Substitutions in a nanobody against a phenazine biosynthesis-like protein

The nanobody covered a surface of strands, loops and short helical stretches on a phenazine biosynthesis-like protein from Alphaproteobacteria, where hydrophobic side chains lay among charged ones. All structures and effects on binding were computed with a model, and none was measured. Numbering is sequential along each chain.

Target: MRRDGDRLALRLPRLDPAPVDPPEGLGRALGAAPTKVLRAHYAPDEWDDVAVFATEDEVAALAPDFAALVRVGGGAGRSRGVICTAPAAKGGDFVSRYFAPAAGIDEDPFTGSAHGVLVPFWAARLGRDTLSARQISARGGAADCLLGDTVVTLTGRAVTYLRGEIEI

Starting nanobody: QVQLVESGGGLVQPGGSLRLSCAASGFYFEYYTMYWVRQAPGKGPEWLSHMDPNDGYTKYTDSVKGRFTISRDNAKNTLYLQMNSLKPDDTAVYYCVAILFGGSGLQYWGQGTQVTVSS

Co-folded model of the target and the binder:
């Protein structure tokens, strides 16, 4: 681990999400209908859904019904969580929020793994490999993102915090 | 279905060495931080070491630093623990654990392999 004042980098496995039909009840549970849904599998039976919204304000205004969100299904396996995302309007390239009530975390303040999914999606959509992300939970966090062939590299102060909390 | 299968345990004399393996299946190994955890009789679990999926970042608890080396082979979906200079206090069941890198999620545990260090 790097010492005081140095930014750390997380090298996340790249995982390009694939479009899916919106799971029944997802928009109702989130309180707003996404314009599209994609899915990223970490295992055959474990995934995140990506709910894409048109604006940062729509993502910021989400107030999910977490009990309903736990009940949203999407195939034979199990949703780990829902990544809600939109183009940024107030700085950066894109914004996100992450909800994983089934995993015991109603809203995760900053989700490193979600960026391994979001960066390939937004890089393709924006036509750039270097992006700036904000996760806009109450605590929040920001990261500089670099898309690689097999990895996504995040750097920033939120990255330093995640490294410290993950260590055993 | 997720499976983690540890092997390579056994009886060894103090000062000896063992190499544990953990064969993984049913999940995409390259997305997971891999851990070694041990549990001695009548004690709680001790999280010994972990290794990130992409770049060889590793961490060790103080009790095994310098003696144990974690490694992984993503092409073979296998995690390893090289254990040197073994002590009687290293006697435990050793578990392989997988947790999604950079996030929260389920912990996948193996069945464990017994290591006994005795004269």
């Amino acid at each position: 681990m790097r010492r005081d004042g140095d930014r750390l980098a997380l090298r996340l496995p790249r995982l390009d999400p694939a479009p899916v039909d919106p799971p029944e009840g997802l928009g109702r549970a989130l309180g707003a209908a996404p314009t599209k849904v994609l899915r990223a599998h970490y295992a055959p039976d474990e995934w995140d859904d990506v709910a894409v919204f048109a604006t940062e304000d729509e993502v910021a205004a989400l107030a999910p019904d977490f009990a309903a969100l736990v009940r949203v299904g999407g195939g034979a396996g199990r949703s780990r969580g829902v990544i809600c995302t939109a183009p940024a309007a107030k700085g950066g390239d894109f914004v996100s929020r992450y909800f994983a009530p089934a995993a015991g975390i109603d809203e995760d303040p900053f989700t490193g793994s979600a960026h391994g999914v979001l960066v390939p999606f937004w890089a393709a959509r924006l036509g750039r490999d270097t992006l700036s992300a904000r996760q806009i939970s109450a605590r929040g966090g920001a990261a500089d993102c670099l898309l690689g062939d097999t990895v996504v590299t995040l750097t920033g102060r939120a990255v330093t915090y995640l490294r410290g909390e993950i260590e055993i | 279905q997720v499976q983690l299968v540890e092997s390579g345990g056994g009886l060894v004399q103090p000062g000896g060495s063992l190499r544990l393996s953990c064969a993984a299946s049913g999940f995409y190994f390259e997305y997971y931080t891999m851990y070694w955890v041990r549990q001695a009789p009548g004690k709680g679990p001790e999280w010994l070491s972990h290794m990130d999926p992409n770049d060889g970042y590793t961490k060790y608890t103080d009790s095994v630093k310098g003696r144990f080396t974690i490694s992984r082979d993503n092409a073979k979906n296998t995690l390893y623990l090289q254990m040197n200079s073994l002590k009687p206090d290293d006697t435990a069941v050793y578990y392989c654990v997988a947790i999604l890198f950079g996030g929260s999620g389920l912990q996948y545990w193996g069945q464990g392999t017994q290591v006994t260090v005795s004269s």

Initially, CDR1 lay against the target's His41 to Pro44, CDR2 against Arg11 and Pro13, and CDR3 reached Leu10, Arg80 and Ser113.

D52E lengthened a CDR2 aspartate that only grazed the target's Arg163. Predicted binding was improved, and the substitution was kept. Glu52 packed against Arg163 and formed a salt bridge, probably because the extra methylene brought the charges within reach.

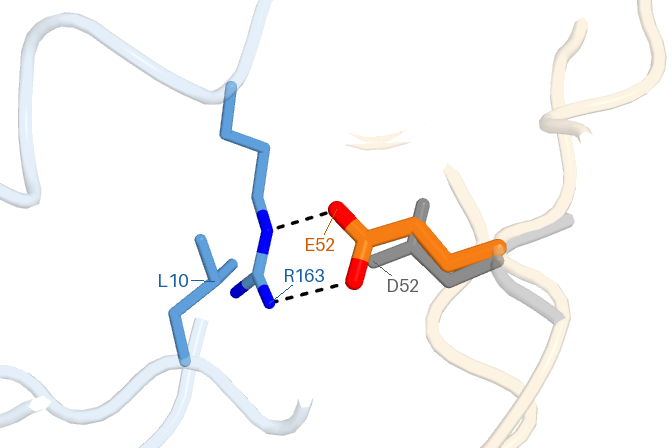
D52E beside the target's Leu10 and Arg163, with old side chains gray, new ones orange and target residues blue. These views use one predicted model apiece and draw its polar contacts as dashes; a bond that most other predictions lack is treated as absent in the text.

F27I+N54V replaced a CDR1 phenylalanine that brushed the target's Tyr42 to Pro44, and a CDR2 asparagine that hydrogen-bonded to the Arg11 backbone and touched Pro13 and Val151. The pair was predicted to boost binding and was carried forward. Ile27 rested on Ala43, Val54 packed against Arg11, Leu12, Pro13 and Val151, and the binder's Asp55 gained a salt bridge to Arg11. A nonpolar side chain may suit this largely hydrophobic patch, though neither substitution was tested alone.

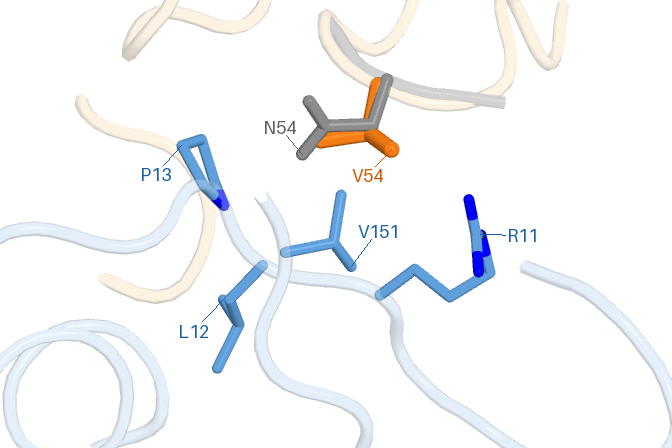
N54V with the target's Arg11, Leu12, Pro13 and Val151.

Q107R changed a CDR3 glutamine with no lasting target contact. Predicted binding was essentially unchanged, so the best design so far stood. The arginine merely skimmed the target's Ile166, apparently finding no partner for its charge.

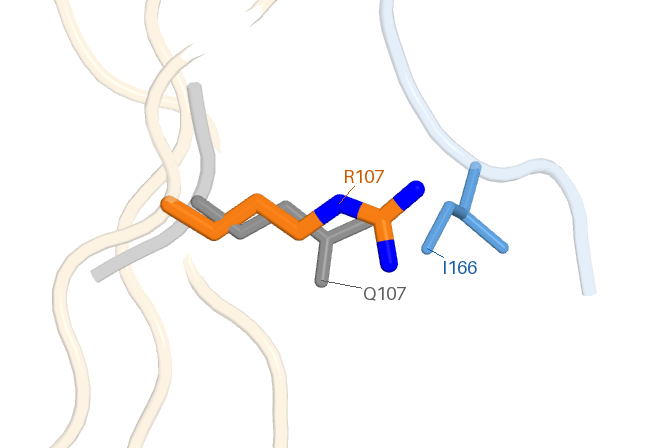
Q107R near the target's Ile166.

In Y57R+S104N, the original CDR2 tyrosine had lightly touched the target's Met1, Arg2 and Arg163, and the CDR3 serine had made a backbone hydrogen bond to Arg80. The variant was predicted to impair binding and was dropped. Asn104 kept that bond and added contacts with Ile105 and Asp108, but Arg57 held no steady contact. Repulsion from the target's nearby arginines may have outweighed the gains.

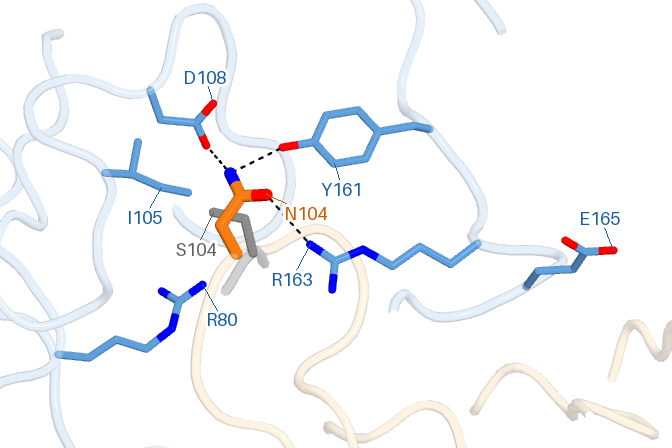
S104N with the target's Arg80, Ile105 and Asp108 among the surrounding residues.

Y28T+D55E altered a CDR1 tyrosine that lay along the target's His41 to Pro44, with a backbone hydrogen bond to Tyr42, and the aspartate paired with Arg11. Predicted binding was greatly reduced, and the variant was rejected. No reliable pose emerged. Losing the broad ring could explain this, as could a salt bridge disturbed by the longer glutamate.

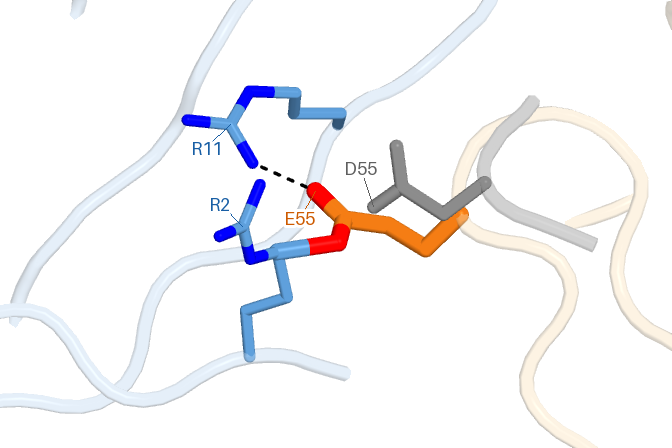
D55E near the target's Arg2 and Arg11.

Y31I+L100Y exchanged a CDR1 tyrosine resting on the target's Pro13 and Leu15, and a CDR3 leucine set against Tyr42, Arg80 and Ser113. This was predicted to diminish binding sharply and was discarded. The model could not place the binder with confidence. Isoleucine may have covered too little surface, or the new tyrosine may have crowded the leucine's site.

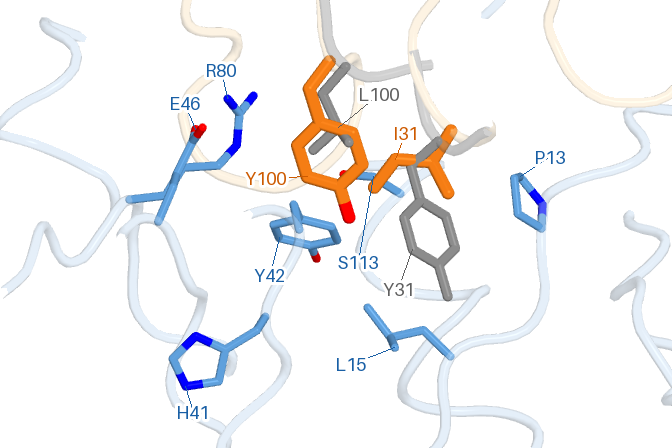
Y31I+L100Y laid onto the earlier design's pose, with the target's Pro13, Leu15, Tyr42, Arg80 and Ser113.

Y28L+H50V changed the tyrosine spanning the target's His41 to Pro44, along with a CDR2 histidine lacking steady contacts. Predicted binding was reduced, and neither was kept. Leu28 retained Tyr42 and its backbone bond and reached Leu15, but lost His41, Ala43 and Pro44. Val50 met the target's Ile168, which apparently did not make up for the lost packing.

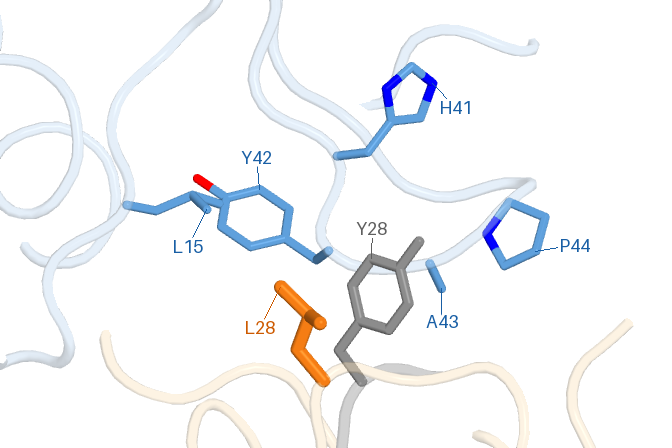
Y28L with the target's Leu15 and His41 to Pro44.

F101V+G102F+G103N+Q107R reworked CDR3. Phe101 had packed on the target's Leu10 and Leu12, Gly102 had made backbone hydrogen bonds with Gly112 and Ser113, Gly103 had grazed Arg80 and Ser113, and Gln107 had no regular partner. The variant was predicted to improve binding and became the best design so far. Val101 held Leu12, while Phe102 preserved the backbone bonds and packed against Leu10, Leu12, Gly112 and Leu162. Asn103 hydrogen-bonded to Arg80 and Ser113, and Arg107 to the Glu167 backbone. Moving the ring along one position plausibly filled the leucine-lined site better, but the four effects could not be separated.

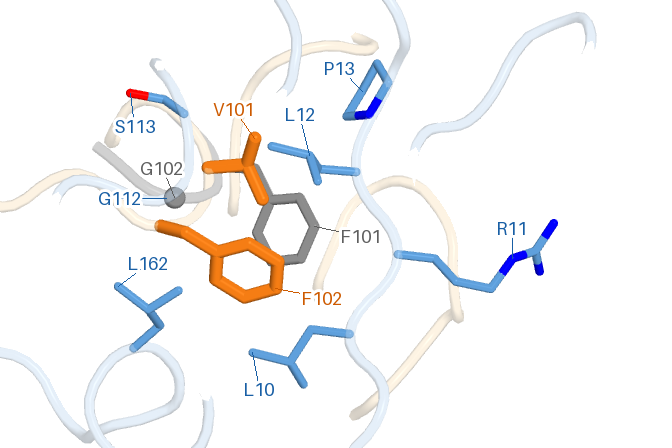
F101V+G102F with the target's Leu10, Leu12, Gly112, Ser113 and Leu162.

Y28V+Y32L replaced two CDR1 tyrosines, one covering the target's His41 to Pro44, the other packing on Tyr42 and hydrogen-bonding to Glu46. Predicted binding was much reduced, and the pair was set aside. Val28 kept only the backbone bond to Tyr42, and Leu32 had no stable contact. The smaller side chains probably left this loop poorly covered, and neither could donate a hydrogen bond to Glu46.

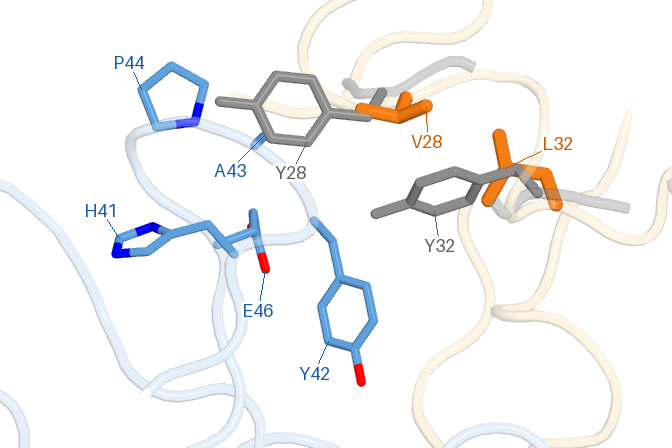
Y28V+Y32L with the target's His41 to Pro44 and Glu46.

Y31R put a charge in place of the ring lying on the target's Pro13 and Leu15. It was predicted to impair binding severely and was not kept. Arg31 still touched both and hydrogen-bonded to the His41 backbone, but the binder's Phe102 lost its backbone bonds to Gly112 and Ser113. Arginine may suit this nonpolar spot poorly and shift the binder enough to unseat CDR3.

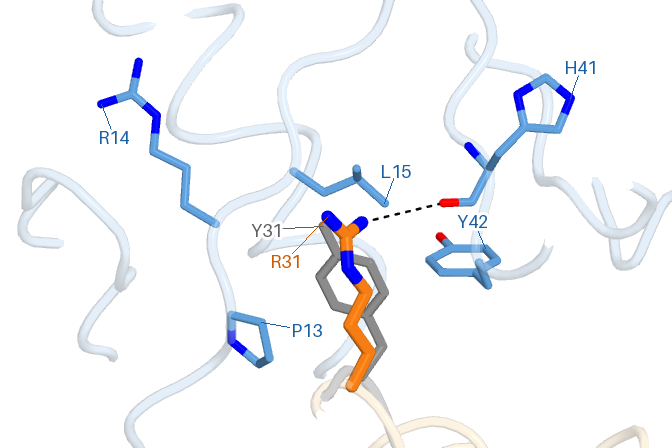
Y31R with the target's Pro13, Leu15 and His41.

Y32T+Y35S shortened the tyrosine engaging the target's Tyr42 and Glu46, and another that packed on Ile166. The pair was predicted to diminish binding greatly and was dropped. With no dependable pose, the cause was uncertain, although small polar side chains would be unlikely to replace either ring's packing.

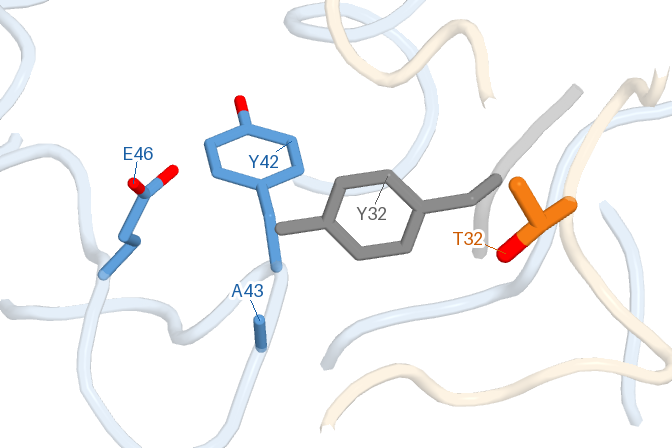
Y32T near the target's Tyr42, Ala43 and Glu46.

N103I replaced the CDR3 asparagine hydrogen-bonded to the target's Arg80 and Ser113. Predicted binding was steeply reduced, so the asparagine stayed. Ile103 packed on Arg80 and Tyr98 without those bonds, and the binder's Pro45, Trp47 and Ile99 lost their hold on the target's Ile166 or Ile168. The branched side chain may have displaced the binder, with nothing offsetting the lost bonds.

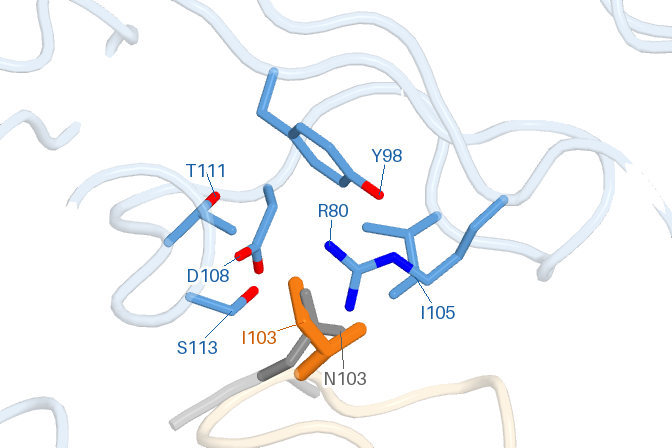
N103I with the target's Arg80, Tyr98 and Ser113.

I27V+Y35R changed the CDR1 residues resting on the target's Ala43 and Ile166, respectively. The variant was predicted to impair binding heavily and was rejected. It gave no trustworthy pose. A charge against Ile166 seemed a likelier cause than trimming one carbon at position 27, but this was not isolated.

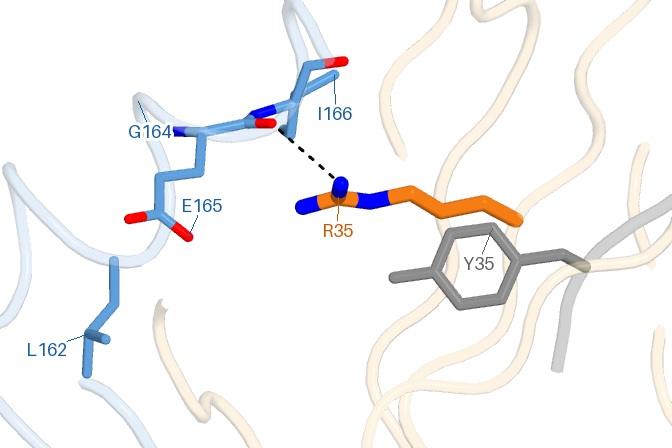
Y35R near the target's Leu162 and Gly164 to Ile166.

N103Y+L106F placed rings where the binder's asparagine had bonded to the target's Arg80 and Ser113 and its leucine had touched Ala103. Predicted binding stayed about level, and the best design so far was retained. Tyr103 packed on Arg80 and Tyr98, and Phe106 on Arg78, Arg80, Ala102 and Ala103. Since Ile103 had touched the same residues as Tyr103, either the flat ring's fit or the added Phe106 packing may have compensated for the missing hydrogen bonds.

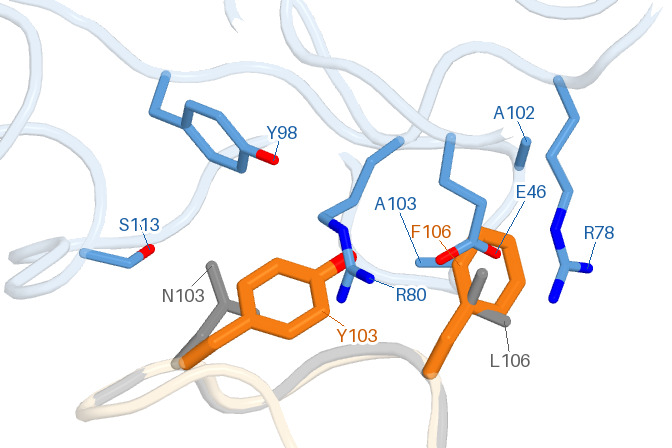
N103Y+L106F with the target's Arg78, Arg80, Tyr98, Ala102 and Ala103.

I27F+F102M restored phenylalanine in place of the isoleucine on the target's Ala43, and replaced the ring that packed on Leu10, Leu12, Gly112 and Leu162. Predicted binding was strongly reduced, and the variant was discarded. Phe27 only brushed Tyr42 and Ala43. Met102 kept Leu10 and Gly112 but lost the other leucines and both backbone bonds, and the binder's Glu52 lost its salt bridge to Arg163. Flexible methionine probably anchored CDR3 less well, though Phe27 may have contributed.

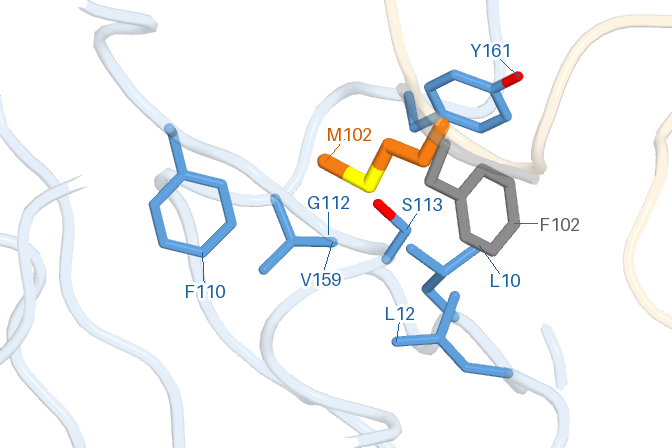
F102M with the target's Leu10, Leu12, Gly112 and Ser113.

The best design overall carried F27I+D52E+N54V+F101V+G102F+G103N+Q107R. It had a confidently modelled interface and was predicted to bind far better than the starting nanobody.

Final nanobody: QVQLVESGGGLVQPGGSLRLSCAASGIYFEYYTMYWVRQAPGKGPEWLSHMEPVDGYTKYTDSVKGRFTISRDNAKNTLYLQMNSLKPDDTAVYYCVAILVFNSGLRYWGQGTQVTVSS

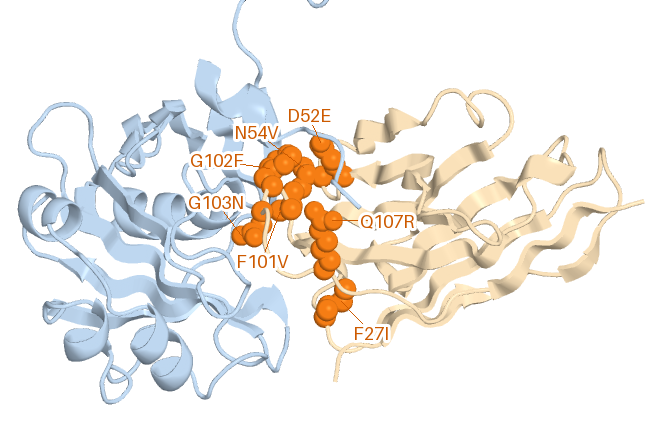
The final complex, with the target pale blue, the binder pale orange and side chains differing from the start as orange spheres.

On this target, the predictions favored tyrosines at binder positions 28, 31, 32 and 35, covering the target's His41 to Pro44, Pro13 and Leu15, Tyr42 and Glu46, and Ile166, respectively. They favored acids at 52 and 55 facing Arg163 and Arg11, and compact hydrophobic residues at 54 and 100. In CDR3, the preferred arrangement put valine at 101 and phenylalanine at 102 against the target's leucines, with backbone bonds to Gly112 and Ser113. Position 103 suited asparagine, or tyrosine accompanied by Phe106. The predictions argued against arginine at 31 and isoleucine at 103. From combined substitutions, and so less certainly, they also disfavored shrinking the CDR1 tyrosines, arginine at 35 or 57, tyrosine at 100 and methionine at 102.